Nanobody replacements against the toxin RelE

Our target was the addiction module toxin RelE from Candidatus Kaiserbacteria, or possibly one domain of it. The site was a largely helical surface, bordered by strands and a loop, where hydrophobic side chains lay among polar and charged ones.

Target sequence: MYSIVSSHRFSRSLKKIQTSGTFSTSAASNFELIVICLKRGQAVLTTRRDHALASDMSAYRECHIKGDLLLVYRRFDSELIIELVDIGTHAQIFG

The binder was a nanobody of 113 residues, with this starting sequence: EVQLVESGGGVVQPGGSLRLSCVASRIIKLPGSIAWYRQTPGNQRDWLATISVEGNRYYADSVKGRFTVSRDNAKNTVYLQMNSLRPEDTALYYCRDRVFDYWGQGTLVTVSS

Predicted complex (target, then binder):
């Protein structure tokens, strides 16, 4: 079972999308399911289009919560930690 | 940095009622299901009730019919209404967001004559 930690960036981004109304009830439900899978060390479902980011950041992964809403996270398998790094649209995270 | 804060505990007589509150300490809506637990000294935390993001409610058999979990979206608050309290309900009560691994200080409920 992995422990969850949140970066400051993740917390700020979550607040932003909650305030703007971009984080719907169904997005929240999907996000919770993704985090539960990560805690269990389970593979994220292929419908979430989970994948590693560029090779220089190979520890970082992204997956789709709903539509263009993304979760960026890292796994530390030795420490059993999942770090939630960022959340938001592609433009919000990468733009 | 998301924190949940429990309140509403106290001393009541058997058969009495209390309503516990669980609120985020910051202006962030609770992003996932919220669960209530209780703990007595030397024991593991016992799950009591869960309310999902969609509003579905689930209860442990030990509290079904006596406890009710509910959600007030306007106040970003989750409640645990406890009725017909018994001495065995004496415990430290915690709420927890199922997404984050945070435990607060809890709120103490004591049921005694």
């Amino acid at each position: 079972m992995y422990s969850i930690v949140s970066s400051h960036r993740f917390s700020r981004s979550l607040k932003k999308i909650q305030t703007s109304g971009t984080f719907s009830t169904s997005a929240a439900s999907n996000f919770e399911l993704i985090v539960i899978c990560l805690k269990r060390g389970q593979a994220v479902l292929t419908t979430r289009r989970d994948h590693a980011l560029a090779s220089d950041m190979s520890a970082y992964r992204e997956c789709h919560i709903k539509g263009d809403l993304l979760l960026v996270y890292r796994r530390f398998d030795s420490e059993l930690i999942i770090e939630l790094v960022d959340i938001g649209t592609h433009a919000q995270i990468f733009g | 940095e998301v924190q949940l804060v429990e309140s509403g505990g106290g001393v009541v007589q058997p058969g009495g009622s209390l309503r516990l509150s669980c609120v985020a300490s910051r202006i962030i809506k609770l992003p996932g299901s919220i669960a209530w637990y209780r703990q007595t000294p030397g024991n593991q935390r016992d799950w009591l009730a869960t309310i999902s993001v969609e509003g579905n409610r689930y209860y442990a058999d030990s509290v079904k019919g006596r406890f009710t979990v509910s959600r007030d979206n306007a106040k970003n608050t989750v409640y645990l209404q406890m009725n017909s309290l018994r001495p065995e309900d004496t415990a430290l009560y915690y709420c927890r967001d199922r997404v984050f691994d945070y435990w607060g200080q809890g709120t103490l409920v004591t049921v005694s004559s």

Residues are numbered sequentially along each chain, without an antibody numbering scheme. Nothing here was measured in an experiment: all structures and binding effects are computational predictions.

At the start, all three of the nanobody's binding loops reached RelE. In CDR1, Ile28 rested against target Lys15, the backbone of Lys29 hydrogen bonded to target Gln18, and Ser33 hydrogen bonded to target Glu32. In CDR2, Val53 touched target Ala28, and Glu54 hydrogen bonded to target Ser29. In CDR3, Val99 and Phe100 lay against hydrophobic residues, while the backbones of Arg98 and Val99 and the side chain of Asp101 converged on target Lys39. This design was our first lead, and each variant was built on, and compared with, the current lead.

Variant 1. We begin with V99Q in CDR3, where predicted affinity decreased sharply. The binder's Val99 had nestled against target Phe31, Glu32 and Val35, with its backbone hydrogen bonded to Lys39. With glutamine, the nanobody could not be placed reliably on the target. A longer side chain ending in a polar amide was probably a poor match for a spot that a compact hydrocarbon had filled. The starting design remained the lead.

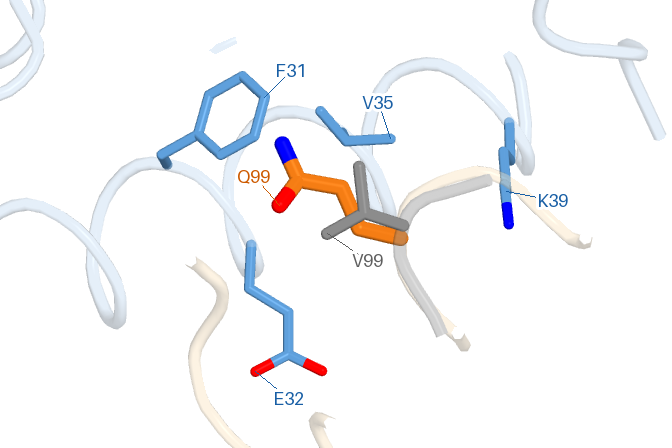
V99Q laid onto the earlier pose beside target Phe31, Glu32, Val35 and Lys39, with the old side chain gray, the new one orange and target residues blue. Each close-up shows one of several predicted models, with close polar atoms joined by dashes; some don't hold up in repeat predictions, and the text doesn't count them.

Variant 2. S33N, V53L and D101I together made the modelled interaction much weaker. These binder positions had supplied the hydrogen bonding to target Glu32, the contact with Ala28 and the salt bridge to Lys39, respectively. No dependable pose emerged. Isoleucine cannot form a salt bridge, and the other replacements added bulk, but this variant could not tell us how to divide the blame. We kept none of them.

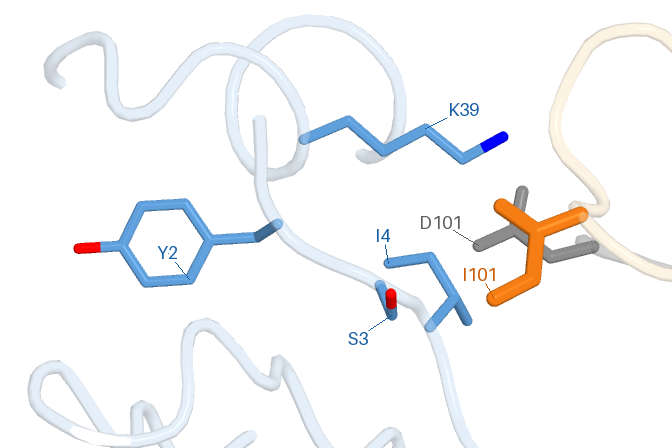
D101I laid onto the earlier pose, with target Tyr2, Ser3, Ile4 and Lys39.

Variant 3. With E54S in CDR2, predicted affinity increased greatly. The binder's Glu54 had hydrogen bonded to target Ser29, whereas the new serine only grazed Thr25. Meanwhile, Pro31 in CDR1 gained contact with target Phe23 and Phe31. So a hydrogen bond was given up, and a proline ring met aromatic rings elsewhere. One reading is that removing a long, charged side chain, which is costly to strip of water, let the nanobody settle more favorably. This variant became the current lead.

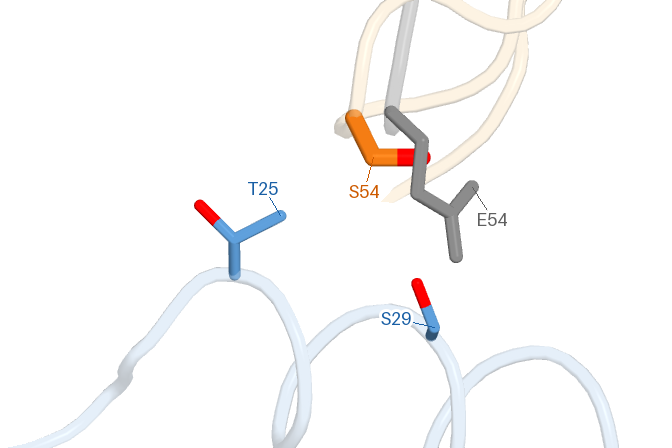
E54S with target Thr25 and Ser29.

Variant 4. I28L in CDR1 had a negative predicted effect. The binder's isoleucine had leaned on target Lys15, and leucine lay against Gln18 and Thr19 instead. The two side chains are the same size but branch at different carbons, which may have redirected the contact along the helix. Why the new arrangement fared worse was not evident from the contacts. The current lead kept Ile28.

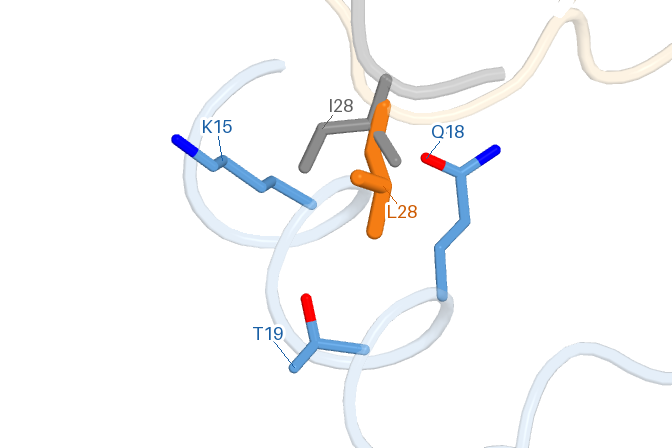
I28L with target Lys15, Gln18 and Thr19.

Variant 5. Next came V53S, F100I and D101E, and the modelled interaction weakened greatly. In the current lead, Val53 touched target Ala28 and Ser29, Phe100 lay against Phe10, and Asp101 paired with Lys39. The variant's position on the target was uncertain. It had lost a small hydrophobic group and an aromatic ring, and its acidic side chain had grown longer. Any of these could have mattered, and all were dropped.

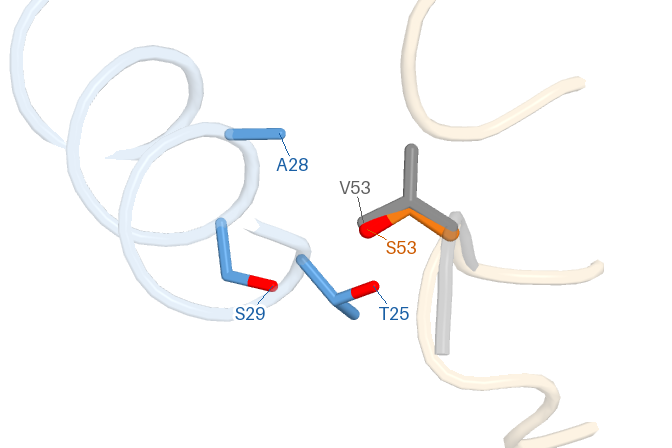
V53S laid onto the earlier pose, with target Thr25, Ala28 and Ser29.

Variant 6. For F100N alone, the predicted effect was strongly negative. The binder's Phe100 had met target Phe10, one aromatic side chain against another, and with asparagine no trustworthy complex was obtained. A small amide offers little nonpolar surface and needs hydrogen bonding partners, so the likely explanation was the loss of hydrophobic packing at this part of the site. Phe100 stayed.

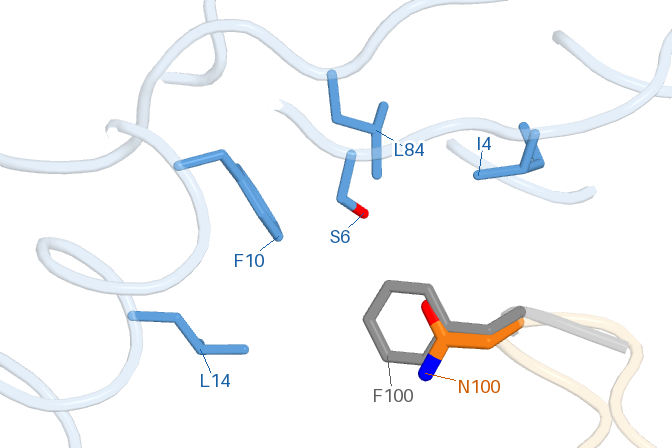
F100N laid onto the earlier pose, with target Ile4, Ser6, Phe10, Leu14 and Leu84.

Variant 7. S33H in CDR1 brought a large decrease in predicted affinity. The binder's Ser33 had engaged target Glu32 through both its backbone and its hydroxyl group. Histidine can also donate a hydrogen bond, yet the variant found no convincing pose. Its ring was perhaps too bulky for a place where the backbone itself came so close to the glutamate. The current lead was unchanged.

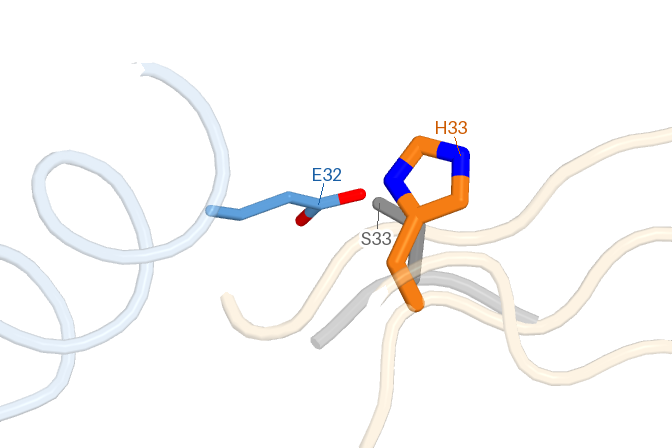
S33H laid onto the earlier pose, with target Glu32.

Variant 8. When I28L, Y58K and R98N were combined, the modelled interaction got stronger. The binder's residue 28 moved from target Lys15 to Thr19, and residue 58 in CDR2 had no consistent target contact as either tyrosine or lysine. In CDR3, Asn98 kept the backbone hydrogen bond to target Lys39 while removing the positive charge that Arg98 had held near target Arg40. The binder's Pro31 lost its contact with Phe31. Relief of charge repulsion was a plausible reason for the gain, especially as I28L alone had been unfavorable, but neither R98N nor Y58K was tested separately. All three went forward in the new lead.

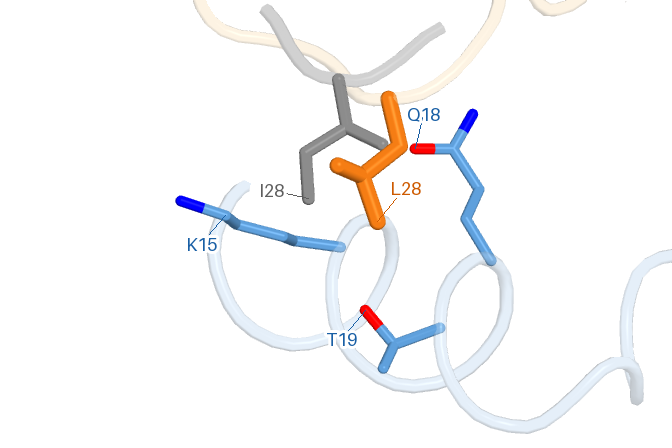
I28L with target Lys15, Gln18 and Thr19.

Variant 9. Predicted affinity decreased steeply with S33I, V53P and F100Y. Before these replacements, Ser33 hydrogen bonded to target Glu32, Val53 touched Ala28, and Phe100 reached both Phe10 and Leu84. Afterwards, no binding arrangement could be assigned with confidence. Isoleucine removed a hydroxyl, proline constrained the CDR2 backbone, and tyrosine brought a hydroxyl to a hydrophobic patch. Their separate effects were unknown, and none was retained.

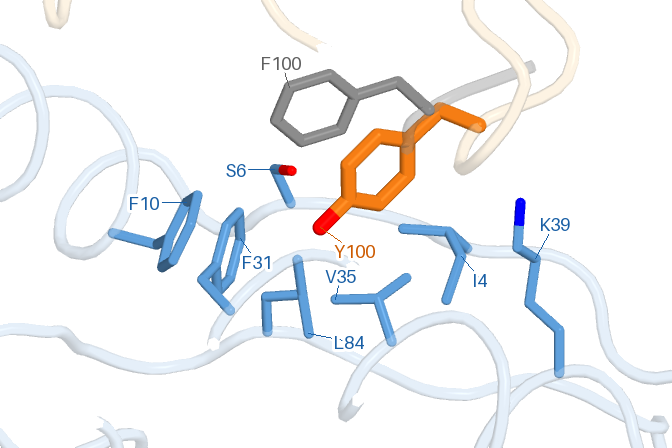
F100Y laid onto the earlier pose, with target Ile4, Ser6, Phe10, Phe31, Val35, Lys39 and Leu84.

Variant 10. L30D in CDR1 left the modelled interaction far weaker. The binder's Leu30 had made no lasting contact with the target, yet aspartate left the pose unresolved, so lost contacts at this position could not explain the result. The leucine may have supported the shape of CDR1 from within, a job poorly suited to a charged group. We stayed with Leu30.

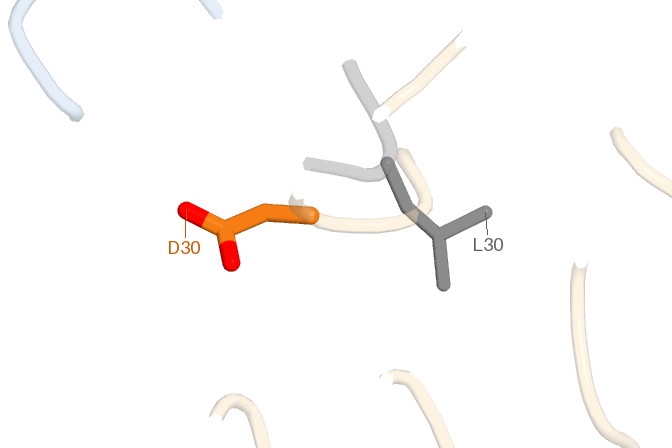
L30D, with no target residue near enough to be drawn.

Variant 11. The predicted effect of D101E in CDR3 was negative, and large. Like aspartate, the binder's glutamate formed a salt bridge with target Lys39, and it also lay against that side chain. Phe100 gained contact with target Leu14, and the binder's Arg96 was no longer close to the like charge of Lys39. These changes looked harmless or helpful and did not account for the outcome. The extra methylene may have imposed a less favorable geometry. Asp101 remained in the current lead.

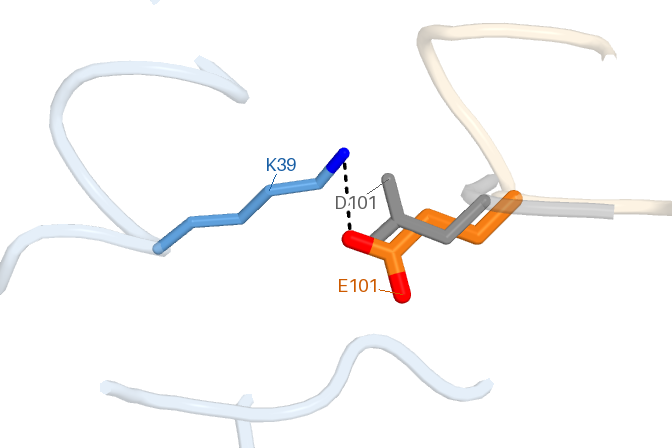
D101E with target Lys39.

Variant 12. D101A, at the same position, decreased predicted affinity substantially. Alanine hardly reached target Lys39, and the salt bridge disappeared, although the binder's Pro31 regained contact with Phe31. Taken with the glutamate result, this suggested that the position needed both a negative charge and the short reach of aspartate. The replacement was set aside.

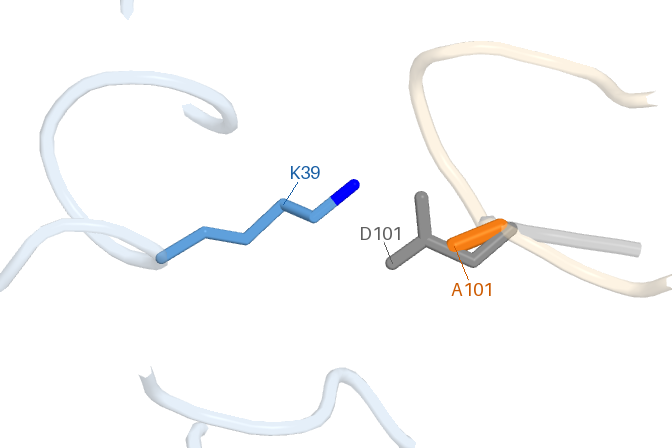
D101A with target Lys39.

Variant 13. S33N, now on its own, made the modelled interaction much weaker. The hydrogen bonding from the binder's Ser33 to target Glu32 gave way to a complex with no reliable pose. Asparagine, like histidine, is polar but larger than serine, which suggested that the ability to hydrogen bond was not enough without the right size. Serine was retained.

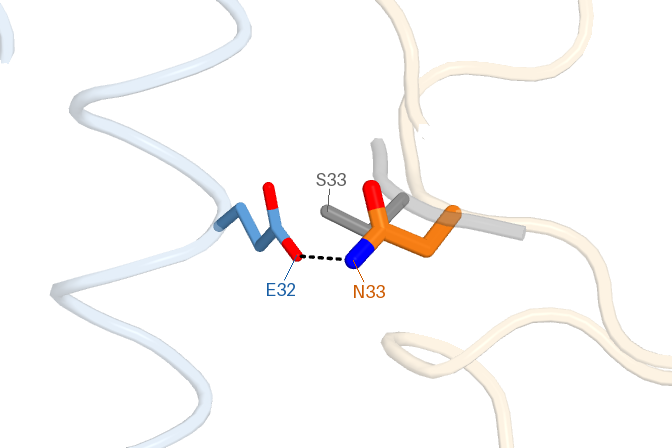
S33N with target Glu32.

Variant 14. With K29R in CDR1, predicted affinity increased. The binder's arginine kept the positive charge and the backbone hydrogen bond to target Gln18, and nearby Pro31 came back into contact with target Phe31. Since the arginine side chain gained no clear contact of its own, the benefit may have been indirect, through the seating of the loop. Arg29 became part of the current lead.

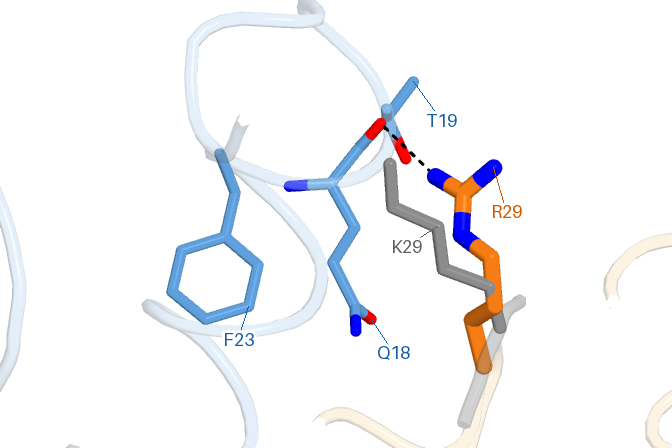
K29R with target Gln18, Thr19 and Phe23.

Variant 15. S33N was then applied to the lead carrying Arg29, and its predicted effect was strongly negative. Where the binder's serine had hydrogen bonded to target Glu32, asparagine again gave no credible pose. The nearby change in CDR1 had apparently done nothing to accommodate a larger residue here, and Ser33 stayed.

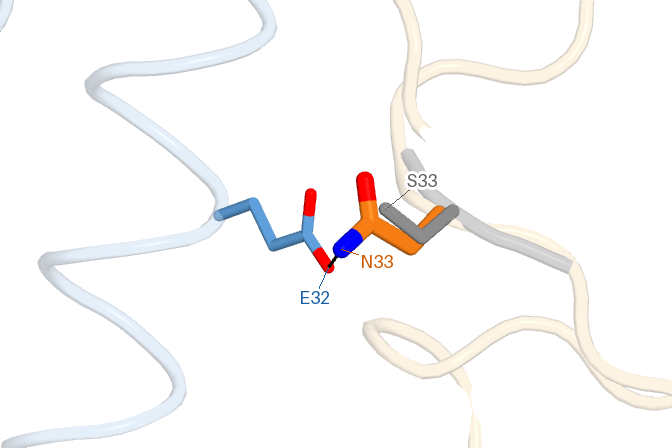
S33N beside target Glu32.

Variant 16. G32K in CDR1 produced a large decrease in predicted affinity. The binder's Gly32 had only brushed target Glu32. Lysine might in principle have paired with that glutamate, but the variant could not be positioned with any certainty. Glycine takes almost no room and permits unusual backbone angles, and either property may have been needed between Pro31 and Ser33. The current lead kept its glycine.

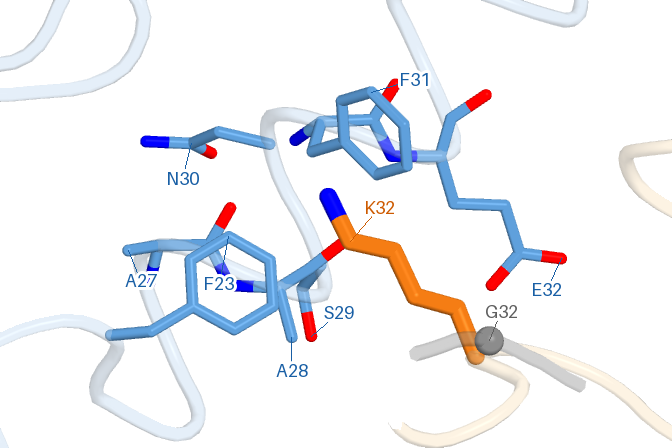
G32K laid onto the earlier pose, with target Phe23, Ala27, Ala28, Ser29, Asn30, Phe31 and Glu32.

Variant 17. With R29L, the modelled interaction got weaker. The binder's leucine preserved the backbone hydrogen bond to target Gln18 and also rested against that residue. Val53 gained contact with target Ser29, and Arg96 moved away from target Lys39. However, Leu28 lost its contact with Gln18, and Pro31 lost target Phe23. The local gain seemed to come at the expense of neighboring CDR1 packing, so Arg29 was kept.

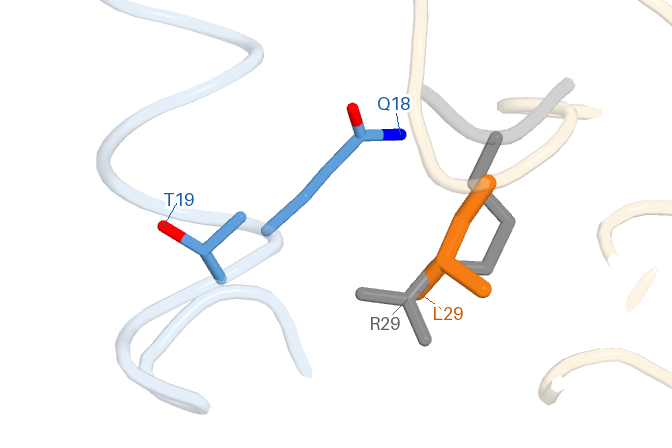
R29L with target Gln18 and Thr19.

The best design overall was therefore variant 14, carrying I28L, K29R, E54S, Y58K and R98N. Its predicted affinity was far higher than that of the starting nanobody, and its interface was modelled with confidence.

Final sequence: EVQLVESGGGVVQPGGSLRLSCVASRILRLPGSIAWYRQTPGNQRDWLATISVSGNRKYADSVKGRFTVSRDNAKNTVYLQMNSLRPEDTALYYCRDNVFDYWGQGTLVTVSS

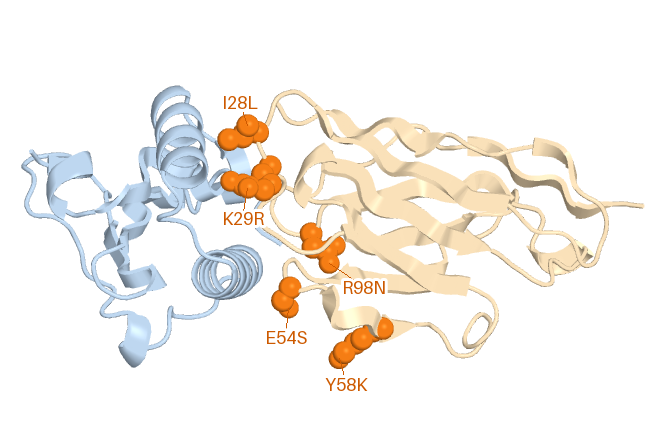
The whole final complex, with the target pale blue, the binder pale orange and side chains that differ from the start as orange spheres.

So what did this target want from a binder? In CDR3, the predictions favored a compact hydrophobic Val99 against target Phe31 and Val35, an aromatic Phe100 against Phe10 and Leu84, and specifically aspartate at 101 to pair with Lys39. Neutral Asn98 kept its backbone bond to Lys39 without placing a positive charge near Arg40, though its own contribution was never isolated.

In CDR1, they favored a small Ser33 hydrogen bonding to target Glu32, glycine at 32, and leucine over aspartate at 30. Pro31 lay against target Phe23 and Phe31, and arginine was preferred to lysine or leucine at 29, where the backbone held Gln18. Leu28 rested on target Lys15 and Gln18 but had no demonstrated advantage of its own. In CDR2, Val53 covered target Ala28, and serine was strongly preferred to glutamate at 54.

The predictions argued against polar amides at 99 and 100, added bulk at 32 and 33, a negative charge at 30, and lengthening or removing the acid at 101.